# Fitting an antibody to the helical surface of FlgN

How does an antibody grip a surface that is both acidic and oily? The chosen site on flagellar protein FlgN from Guyparkeria mixes glutamates and an aspartate with leucines, valines and phenylalanines along its helices. Carboxylates need polar partners when they lose their water, while the hydrocarbon beside them favors close, nonpolar cover.

The structures and outcomes here were all computed, so every statement about binding is a prediction and none is a measurement.

Target sequence: MTDVSSIEASIEELDGLALSLDQIASRIEAGDQDETLSEMAEGLDQAEAQIAELVVEAESRQQLGDPRLVALKSDWLNRFERFFGLVERARRQLNGEAELRLSRHRASDAYLKNQVS

Starting antibody Fv: VH: DVQLQESGPSLVKPSQTLSLTCSVTGDLISSNFWSWIRKFPGNRLEYMGYVFNSRRTYYNPSLKSRISITRDTSKNQYYLDLNSVTTEDTATYYCANRIMQYWGQGTLVTVSA VL: DIVLTQSPATLSVTPGNSVSLSCRASQSIIKFLHWYQQKSHESPRLLIKFASFLTSGIPSRFSGSGSGTDFTLSINSVETEDFGMYFCQQSLFGLRTFGGGTKLEIK

Computed backbone of the complex, before any changes:
């Protein structure tokens, strides 16, 4: 049992983390606030770190071509892109709604000032 | 809140081992990843590595042959050992959690004959 | 290794004005770019994670943008407490590296 159980154990942990991140993503899509985004950031950091550990270990053993590691990296790069896209869309939607509300308030204030004068 | 504090010698002779301790309060050392970072004269920062447990460590490749990061859960501390130091290892050493949100105050270590 | 190049090395600004600090990566790091502030005799302070995620407790005058290789930290209406060093740092699948820093100083 050399490095095989280490890679498989890490994959199991990363699978659990992926499920947790999917749940966080669902909450973000439902409109949950800043705490949910912070949880996403922490989970993304953890996933990257665990994969980085495997990459460093594999490099030291000249096993960067291990099919499990290659697939894991590819799968997680796709997940990162998806999660970053989701967060960017959610933030643009929230910012757009806030800007629209501020624009409506400014227009209303300008209208009220014109009537008073 | 989480607080980290470095301790250890401020002067180390070339070829010796630099050994530092980070004491953590407000979090259990066993539940997180813990890092060492150093800042050279001239404001260059270098990430040295982190520890979670004996099988889950990460070391900067440039330091891999000389560095060891370990922990003691009973003391809630983690440690840096850097072997065979030279004057180029003179820096301010910081401990931090893995995401580098919480940092110690830093300790200057001078390597000099 | 991924090299991060920060520019300018020094930026002089009058309080109340806005500034932008640049960080360029030698290859794509997607959004795995983070920003830190370090004032004299203090430890680094995390400002932004993943190019644009403002850290809790950091004033909203700080913002970050970018993806791939080009990243920007913006400070709207610089305050006197904002002067100091700013570092970018990357963390995509390997060695975490820092940029050389930008010194933000009073004009």
């Amino acid at each position: 049992m050399t490095d095989v159980s280490s890679i498989e154990a890490s994959i199991e942990e990363l699978d659990g983390l992926a499920l947790s991140l999917d749940q966080i993503a669902s909450r973000i899509e439902a409109g949950d606030q800043d705490e949910t985004l912070s949880e996403m950031a922490e989970g993304l950091d953890q996933a990257e770190a665990q994969i980085a550990e495997l990459v460093v270990e594999a490099e030291s053993r000249q096993q960067l071509g291990d099919p499990r590691l290659v697939a894991l990296k590819s799968d997680w790069l796709n997940r990162f892109e998806r999660f970053f896209g989701l967060v960017e869309r959610a933030r643009r939607q929230l910012n757009g709604e806030a800007e629209l509300r501020l624009s409506r308030h400014r227009a209303s204030d300008a209208y009220l000032k014109n009537q008073v004068s | 809140d989480v607080q980290l504090q470095e301790s250890g010698p401020s002067l180390v002779k070339p070829s010796q081992t630099l050994s530092l301790t980070c004491s953590v309060t407000g979090d259990l050392i066993s539940s997180n990843f813990w890092s060492w970072i150093r800042k050279f004269p001239g404001n260059r920062l270098e990430y040295m590595g982190y520890v979670f447990n004996s099988r889950r460590t990460y070391y900067n490749p440039s330091l891999k042959s000389r560095i060891s990061i370990t922990r003691d859960t009973s003391k809630n501390q983690y440690y840096l050992d850097l072997n065979s130091v030279t004057t180029e290892d003179t820096a301010t050493y910081y401990c931090a959690n893995r995401i580098m949100q919480y940092w110690g105050q830093g300790t200057l270590v001078t390597v000099s004959a | 290794d991924i090299v991060l190049t920060q520019s300018p090395a020094t930026l002089s600004v009058t309080p109340g004005n806005s500034v932008s600090l640049s960080c360029r990566a030698s290859q794509s790091i997607i959004k795995f770019l983070h920003w830190y502030q370090q004032k004299s005799h203090e430890s680094p302070r995390l400002l932004i994670k993943f190019a644009s995620f403002l850290t809790s407790g950091i004033p909203s005058r700080f913002s970050g943008s970018g993806s791939g290789t080009d990243f920007t930290l913006s400070i709207n209406s610089v305050e006197t407490e904002d002067f100091g060093m700013y570092f970018c740092q990357q963390s995509l699948f390997g060695l975490r590296t820092f940029g050389g820093g930008t010194k933000l100083e009073i004009k």

Numbering runs sequentially along each chain. Antibody residues are marked heavy or light, and unmarked residues belong to the target.

In the starting model, light F32, F50 and F93 covered a hydrophobic patch that included L44, L77, F80 and F84. Light K49, light R96 and heavy R56 formed salt bridges with D45, E48 and E53, respectively. Each step was built on the best design so far and compared with it.

## Step 1: light S52→T/F93→Y

Light S52→T/F93→Y weakened predicted binding relative to the starting design. Light S52 had hydrogen-bonded to E88, which threonine only grazed. Light Y93 reached the backbone of K73, but gave up the phenylalanine's packing on E48 and F80 and its backbone hydrogen bond to E48. The new bond apparently did not repay these losses, and both substitutions were dropped.

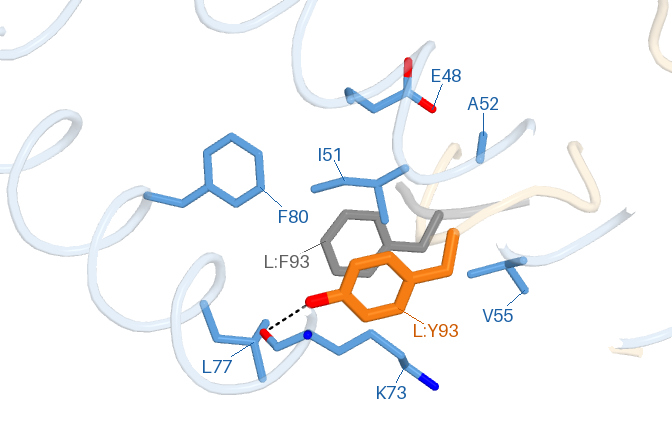
Light F93→Y near E48, I51, K73, L77 and F80, with the old side chain gray, the new one orange and target residues blue. Each close-up shows one of several predicted models, with close polar atoms joined by dashes; the text counts only contacts that most of the models share.

## Step 2: light F32→E/S91→N

The light F32→E/S91→N mutant looked like a large step backward in the prediction. Light F32 had rested on E48, F80 and F84, with light S91 just brushing E48. The variant could not be placed reliably, so its contacts are unknown. A carboxylate would plausibly suit neither the aromatic patch nor the like charge of E48.

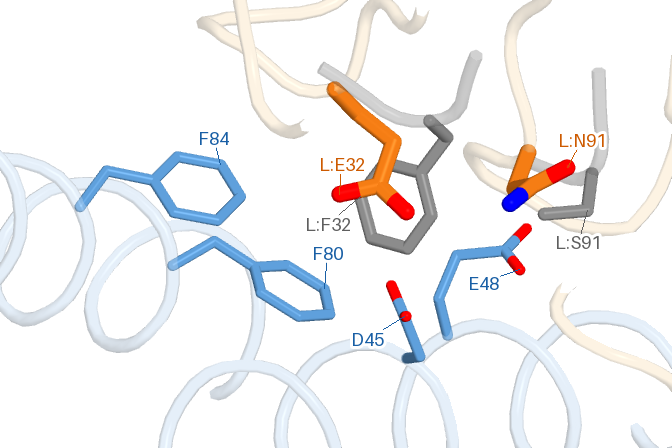
Light F32→E/S91→N with target D45, E48, F80 and F84.

## Step 3: heavy N53→S/light S52→W

The predicted affinity conferred by heavy N53→S/light S52→W exceeded that of the starting design. Light W52 traded the serine's hydrogen bond to E88 for packing on V87 and R91, a natural use of a broad indole ring. Heavy 53 had no lasting contact before or after.

The pose also shifted: heavy F33 settled on A49, heavy F52 met E53, and heavy S54 replaced heavy Y50 in hydrogen-bonding to E53. The gain cannot be assigned to one substitution, and both were carried forward.

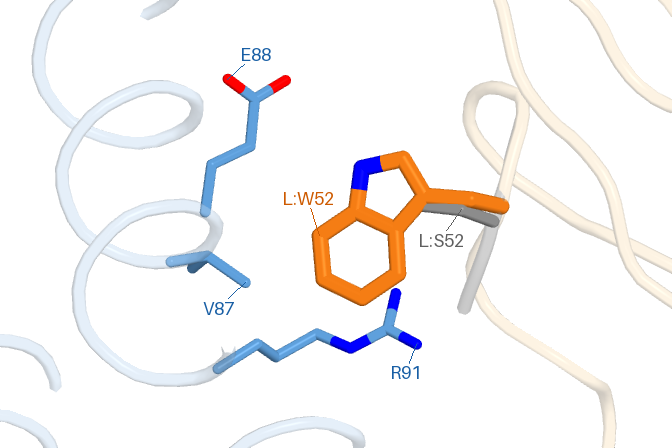
Light S52→W with target V87, E88 and R91.

## Step 4: light F32→N/F53→Y

With light F32→N/F53→Y, the antibody was predicted to associate less readily than the best design so far. Light N32 only skimmed E48, F80 and F84, where the ring had packed. Light Y53 kept L37 and A41 but exchanged V87 for S38. Together with step 2, this suggested that light 32 needs hydrophobic bulk, although neither step changed it alone.

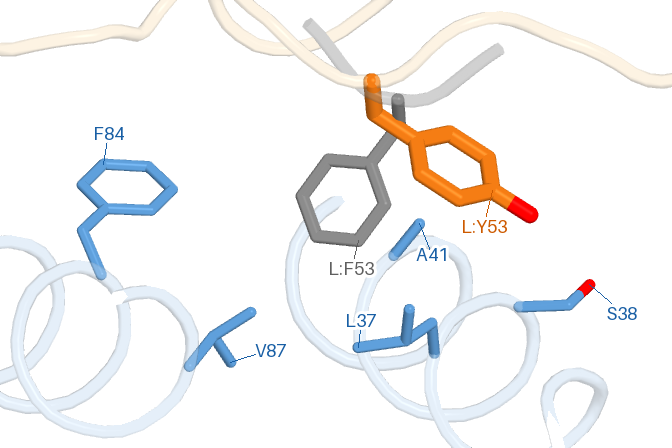
Light F53→Y with target L37, S38, A41, F84 and V87.

## Step 5: heavy S54→D/T57→D

The heavy S54→D/T57→D variant was predicted to be a severely impaired binder. Heavy S54 lost its hydrogen bond to E53, and heavy T57 its faint touch on V56. Neither aspartate found a partner, and heavy F52 came away from E53. Repulsion is a likely explanation, since this CDR-H2 loop faced an acidic stretch of helix.

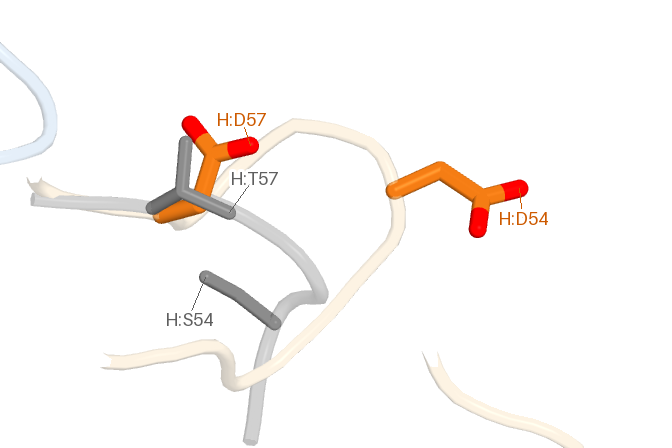
Heavy S54→D/T57→D, with the old binder laid onto the new pose and no target residue close enough to draw.

## Step 6: heavy S54→G/light F93→P

Heavy S54→G/light F93→P sharply weakened predicted binding, and no dependable pose emerged. Glycine removed the hydroxyl that had bonded to E53. Proline removed a ring lying against E48, I51, K73, L77 and F80. It also lacks an amide hydrogen, so it could not donate a backbone hydrogen bond to E48. Either substitution could have contributed.

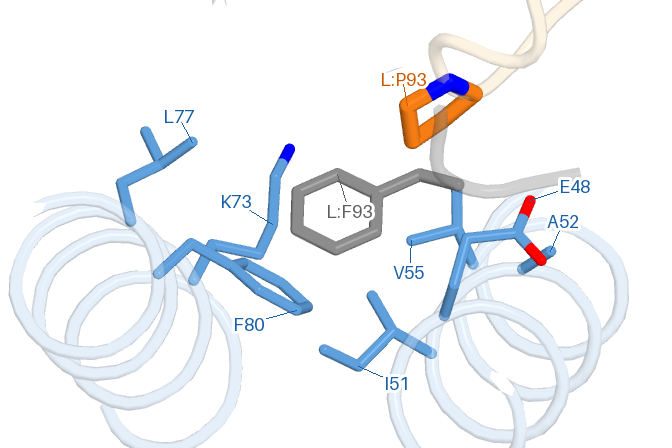
Light F93→P with target E48, I51, K73, L77 and F80.

## Step 7: heavy R55→G/R98→Y/light K31→N

In the model, the heavy R55→G/R98→Y/light K31→N mutant looked like an improvement. Heavy R98 had hovered at the edge of D45, Q46 and A49, whereas tyrosine packed on E48 and A49 and hydrogen-bonded to E48. Light N31 stayed on F84 but gave up the lysine's salt bridge to E88. Heavy 55 remained out of steady contact.

All three were kept. Removing positive charge near an acidic target may seem surprising, but a well-seated ring with a hydroxyl can be worth more than a loosely placed charge.

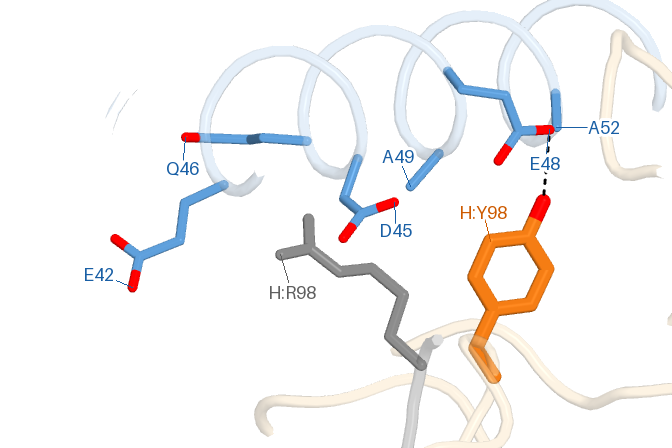
Heavy R98→Y with target D45, Q46, E48 and A49.

## Step 8: heavy I99→S/light F53→T

The computed affinity of heavy I99→S/light F53→T trailed that of the best design so far. Heavy I99, in CDR-H3, had packed against D45, which serine scarcely reached. Light T53 lost the ring's contact with A41. Both substitutions removed nonpolar surface, and this step alone could not separate their effects.

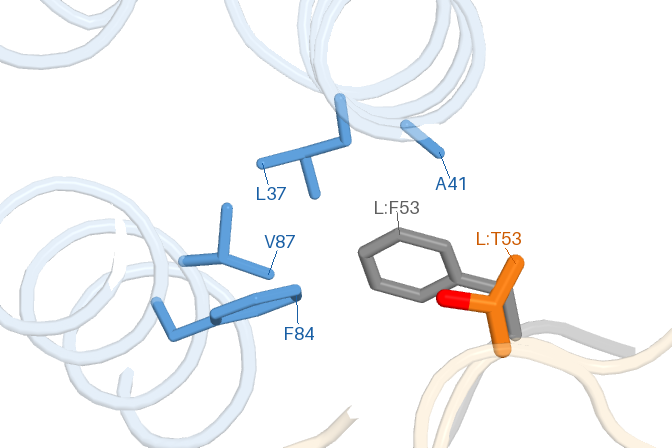
Light F53→T with target L37, A41, F84 and V87.

## Step 9: heavy M100→A/light F53→T/L92→P

With heavy M100→A/light F53→T/L92→P, the antibody was expected to associate about as readily as the best design so far. Heavy 100 stayed clear of the target, and light T53 retained A41 this time. Light P92 lost the leucine's packing on L77, and light W52 left F84 and V87, while light N31 gained a hydrogen bond to E88. Gains and losses may have balanced, and nothing was carried forward.

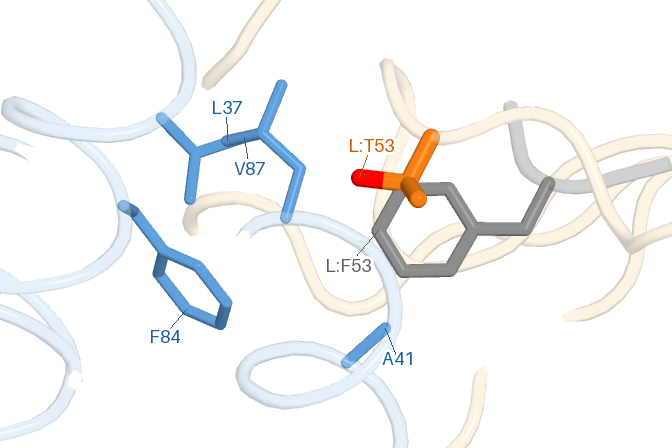
Light F53→T with target L37, A41, F84 and V87.

## Step 10: light F53→T/G94→P

The prediction for light F53→T/G94→P was a greatly impaired binder. Light T53 left A41, and light P94 just reached V55 where glycine had made no steady contact. The pose moved, pulling heavy Y98 out of its packing on E48 and heavy R56 off V56. Because the threonine had been tolerated in step 9, the likelier cause was proline restricting the CDR-L3 backbone beside light F93.

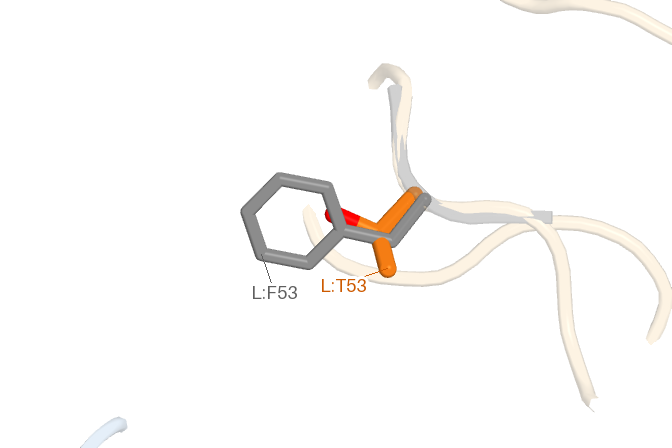
Light F53→T, with the old binder laid onto the new pose and no target residue near enough to draw.

## Step 11: heavy I99→S/light L92→P

Heavy I99→S/light L92→P lowered predicted binding relative to the best design so far. Packing on D45 again faded to a graze, and light P92 again left L77. The partners of heavy S99 here and in step 8 had both appeared in the neutral step 9, which pointed toward the serine. Even an aspartate has carbon atoms for an isoleucine to rest against.

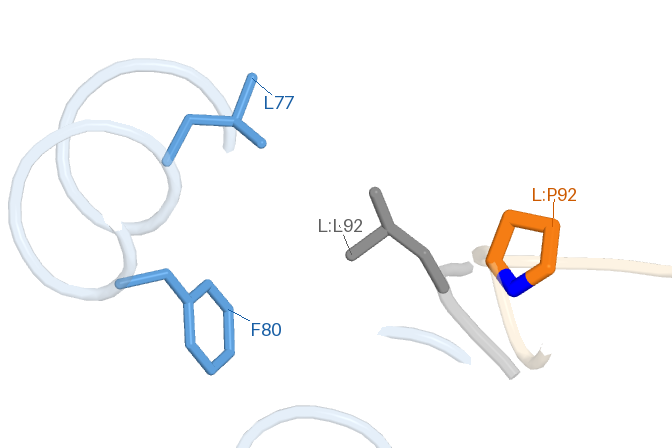
Light L92→P with target L77 and F80.

## Step 12: heavy Y58→W/light N31→L

The heavy Y58→W/light N31→L mutant looked like a step backward in the model. Heavy W58 still packed on V56 and light L31 on F84, so the local contacts explained little. Elsewhere, light I30 and F93 lost F80 and light L92 lost L77, suggesting a looser fit over the hydrophobic patch.

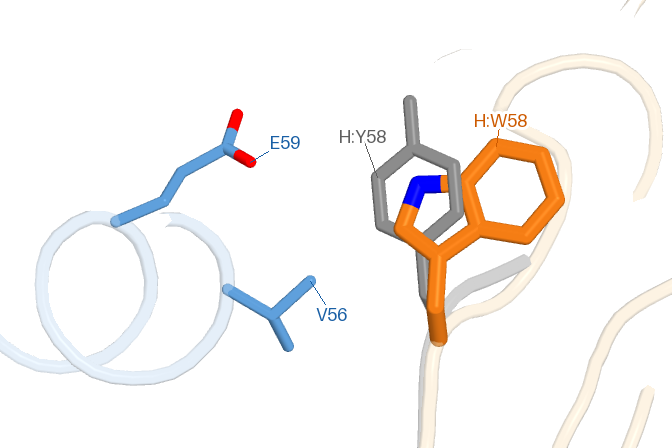
Heavy Y58→W with target V56 and E59.

## Step 13: heavy Y58→W/light T55→A

The predicted affinity of heavy Y58→W/light T55→A roughly equaled that of the best design so far, which stayed in place. Tryptophan covered V56 as tyrosine had, and light 55 made no steady contact in either form. Heavy I99 lost its packing on D45, while light F53 gained V87.

This made light L31 the likelier liability in step 12. Unlike lysine or asparagine, leucine cannot offer nearby E88 a polar partner.

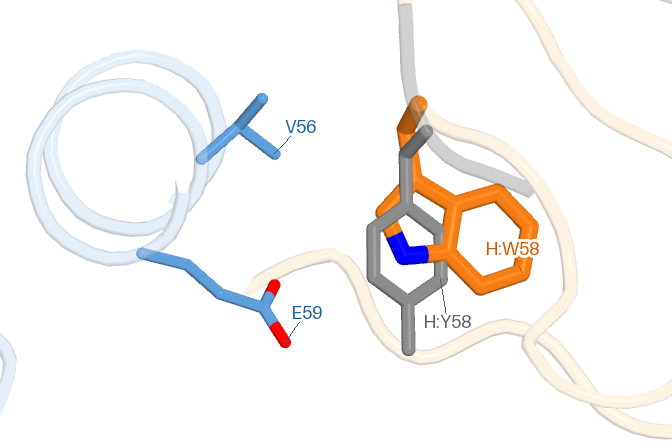
Heavy Y58→W with target V56 and E59.

## Step 14: heavy R56→I/light F53→V

With heavy R56→I/light F53→V, the antibody was predicted to associate more readily than the best design so far. Heavy I56 kept the arginine's packing on E57 but released V56. Light V53 left A41 and only brushed L37 and M40. Its neighbor, light W52, left F84 and packed on both L37 and M40, while light N31 hydrogen-bonded to E88.

The smaller valine may have made room for the tryptophan, though threonine had brought no such gain. Both substitutions were carried forward.

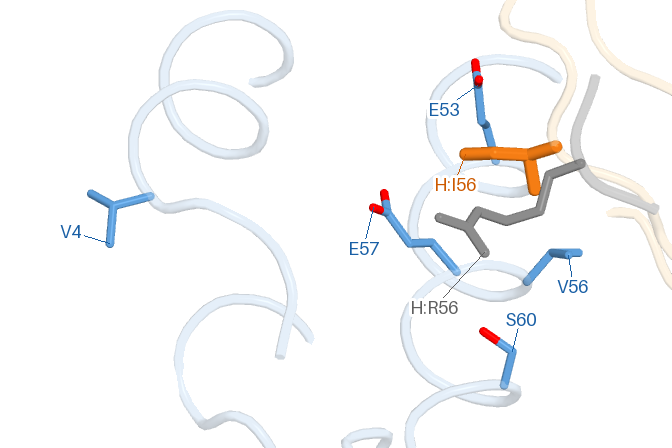
Heavy R56→I with target E53, V56, E57 and S60.

## Step 15: heavy Y58→S/light G94→A

The heavy Y58→S/light G94→A variant was computed to be a badly impaired binder, with no trustworthy pose. Serine removed the ring that had covered V56. Alanine added a methyl group where light G94 had passed close to E48 and A52. As in step 10, the loop may have needed glycine's small size or flexibility, but the lost ring could also account for the result.

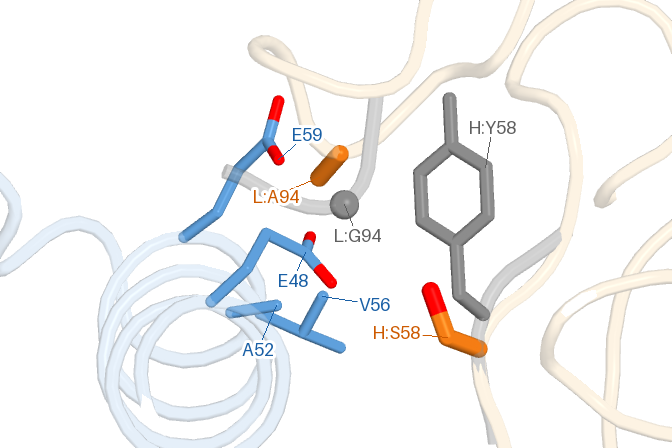
Heavy Y58→S/light G94→A laid onto the earlier design's pose, with target E48, A52, V56 and E59.

## Step 16: heavy F52→Y/light F50→A/F93→G

Heavy F52→Y/light F50→A/F93→G greatly weakened predicted binding and left the pose unresolved. Light F50 had covered A41, L44, D45 and F84, and light F93 had covered I51, L77 and F80. Stripping both rings probably emptied the hydrophobic center of the interface. That obscured any effect of the hydroxyl added at heavy 52, beside A52, E53 and V56.

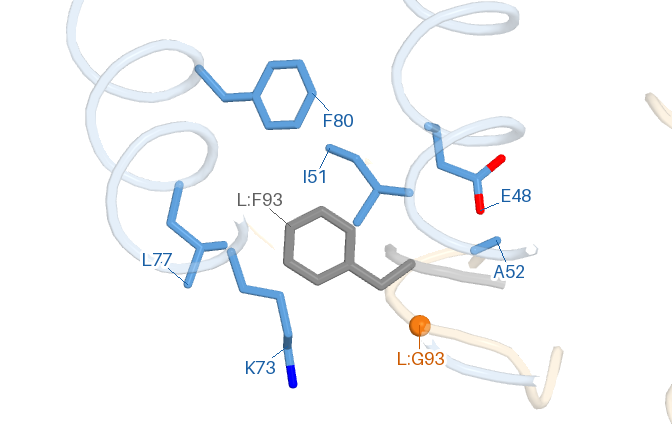
Light F93→G laid onto the earlier design's pose, with target E48, I51, L77 and F80.

## Step 17: heavy F52→Y/Y98→R

The heavy F52→Y/Y98→R mutant looked like a setback in the prediction. Heavy Y52 kept its packing on A52, E53 and V56 and added a hydrogen bond to the E53 backbone. Heavy R98 formed a salt bridge with D45 but surrendered the tyrosine's packing on E48 and A49 and its hydrogen bond to E48. Heavy F33 and I99 also lost their packing. Read alongside step 7, this suggested that tyrosine suited heavy 98 better than arginine.

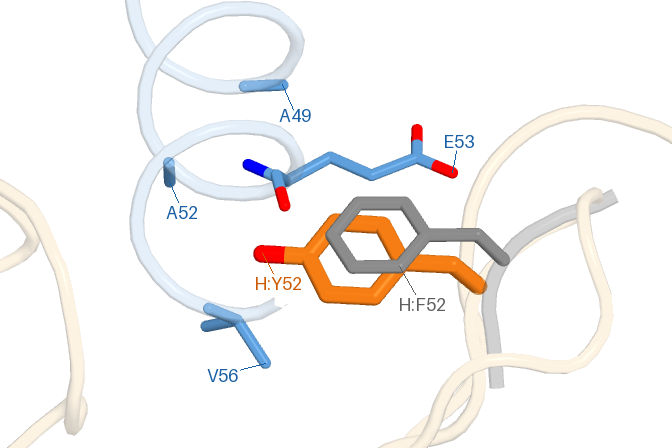
Heavy F52→Y with target A49, A52, E53 and V56.

## The resulting design

The best design overall came from step 14 and carried heavy N53→S/R55→G/R56→I/R98→Y and light K31→N/S52→W/F53→V. It was predicted to bind far better than the start, with a confidently modelled interface.

Its sequence: VH: DVQLQESGPSLVKPSQTLSLTCSVTGDLISSNFWSWIRKFPGNRLEYMGYVFSSGITYYNPSLKSRISITRDTSKNQYYLDLNSVTTEDTATYYCANYIMQYWGQGTLVTVSA VL: DIVLTQSPATLSVTPGNSVSLSCRASQSIINFLHWYQQKSHESPRLLIKFAWVLTSGIPSRFSGSGSGTDFTLSINSVETEDFGMYFCQQSLFGLRTFGGGTKLEIK

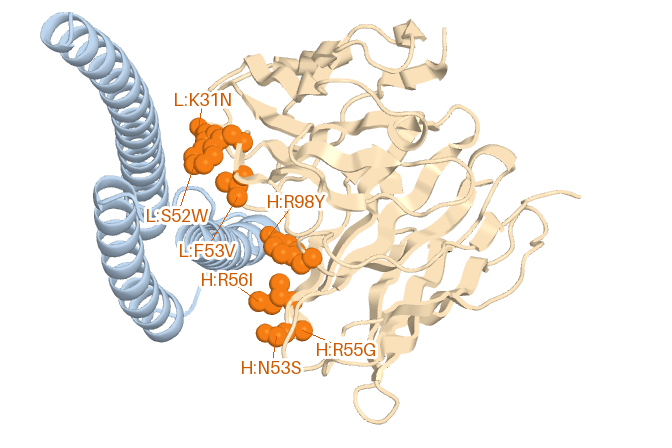
The whole final complex, with the target pale blue, the binder pale orange and side chains that differ from the start as orange spheres.

## What this target wants from a binder

The predictions favored aromatic cover for the hydrophobic patch: phenylalanines at light 32, 50 and 93, supported by light I30, over L44, I51, L77, F80 and F84. Tryptophan at light 52 extended that cover to L37, M40, V87 and R91, with valine beside it. On the heavy chain, the models favored a ring at 58 against V56, with F52 alongside and nonpolar bulk at 99 against D45.

The acidic residues were best served by well-placed polar partners: heavy Y98, light R96 and the light F93 backbone for E48, light K49 for D45, heavy S54 for E53, and light N31 for E88. Arginines at heavy 55, 56 and 98 proved dispensable.

The predictions disfavored variants that put carboxylates at light 32 or in CDR-H2, shrank the central rings, replaced light G94, or placed leucine at light 31. Since substitutions always came in groups, these individual preferences remain inferences.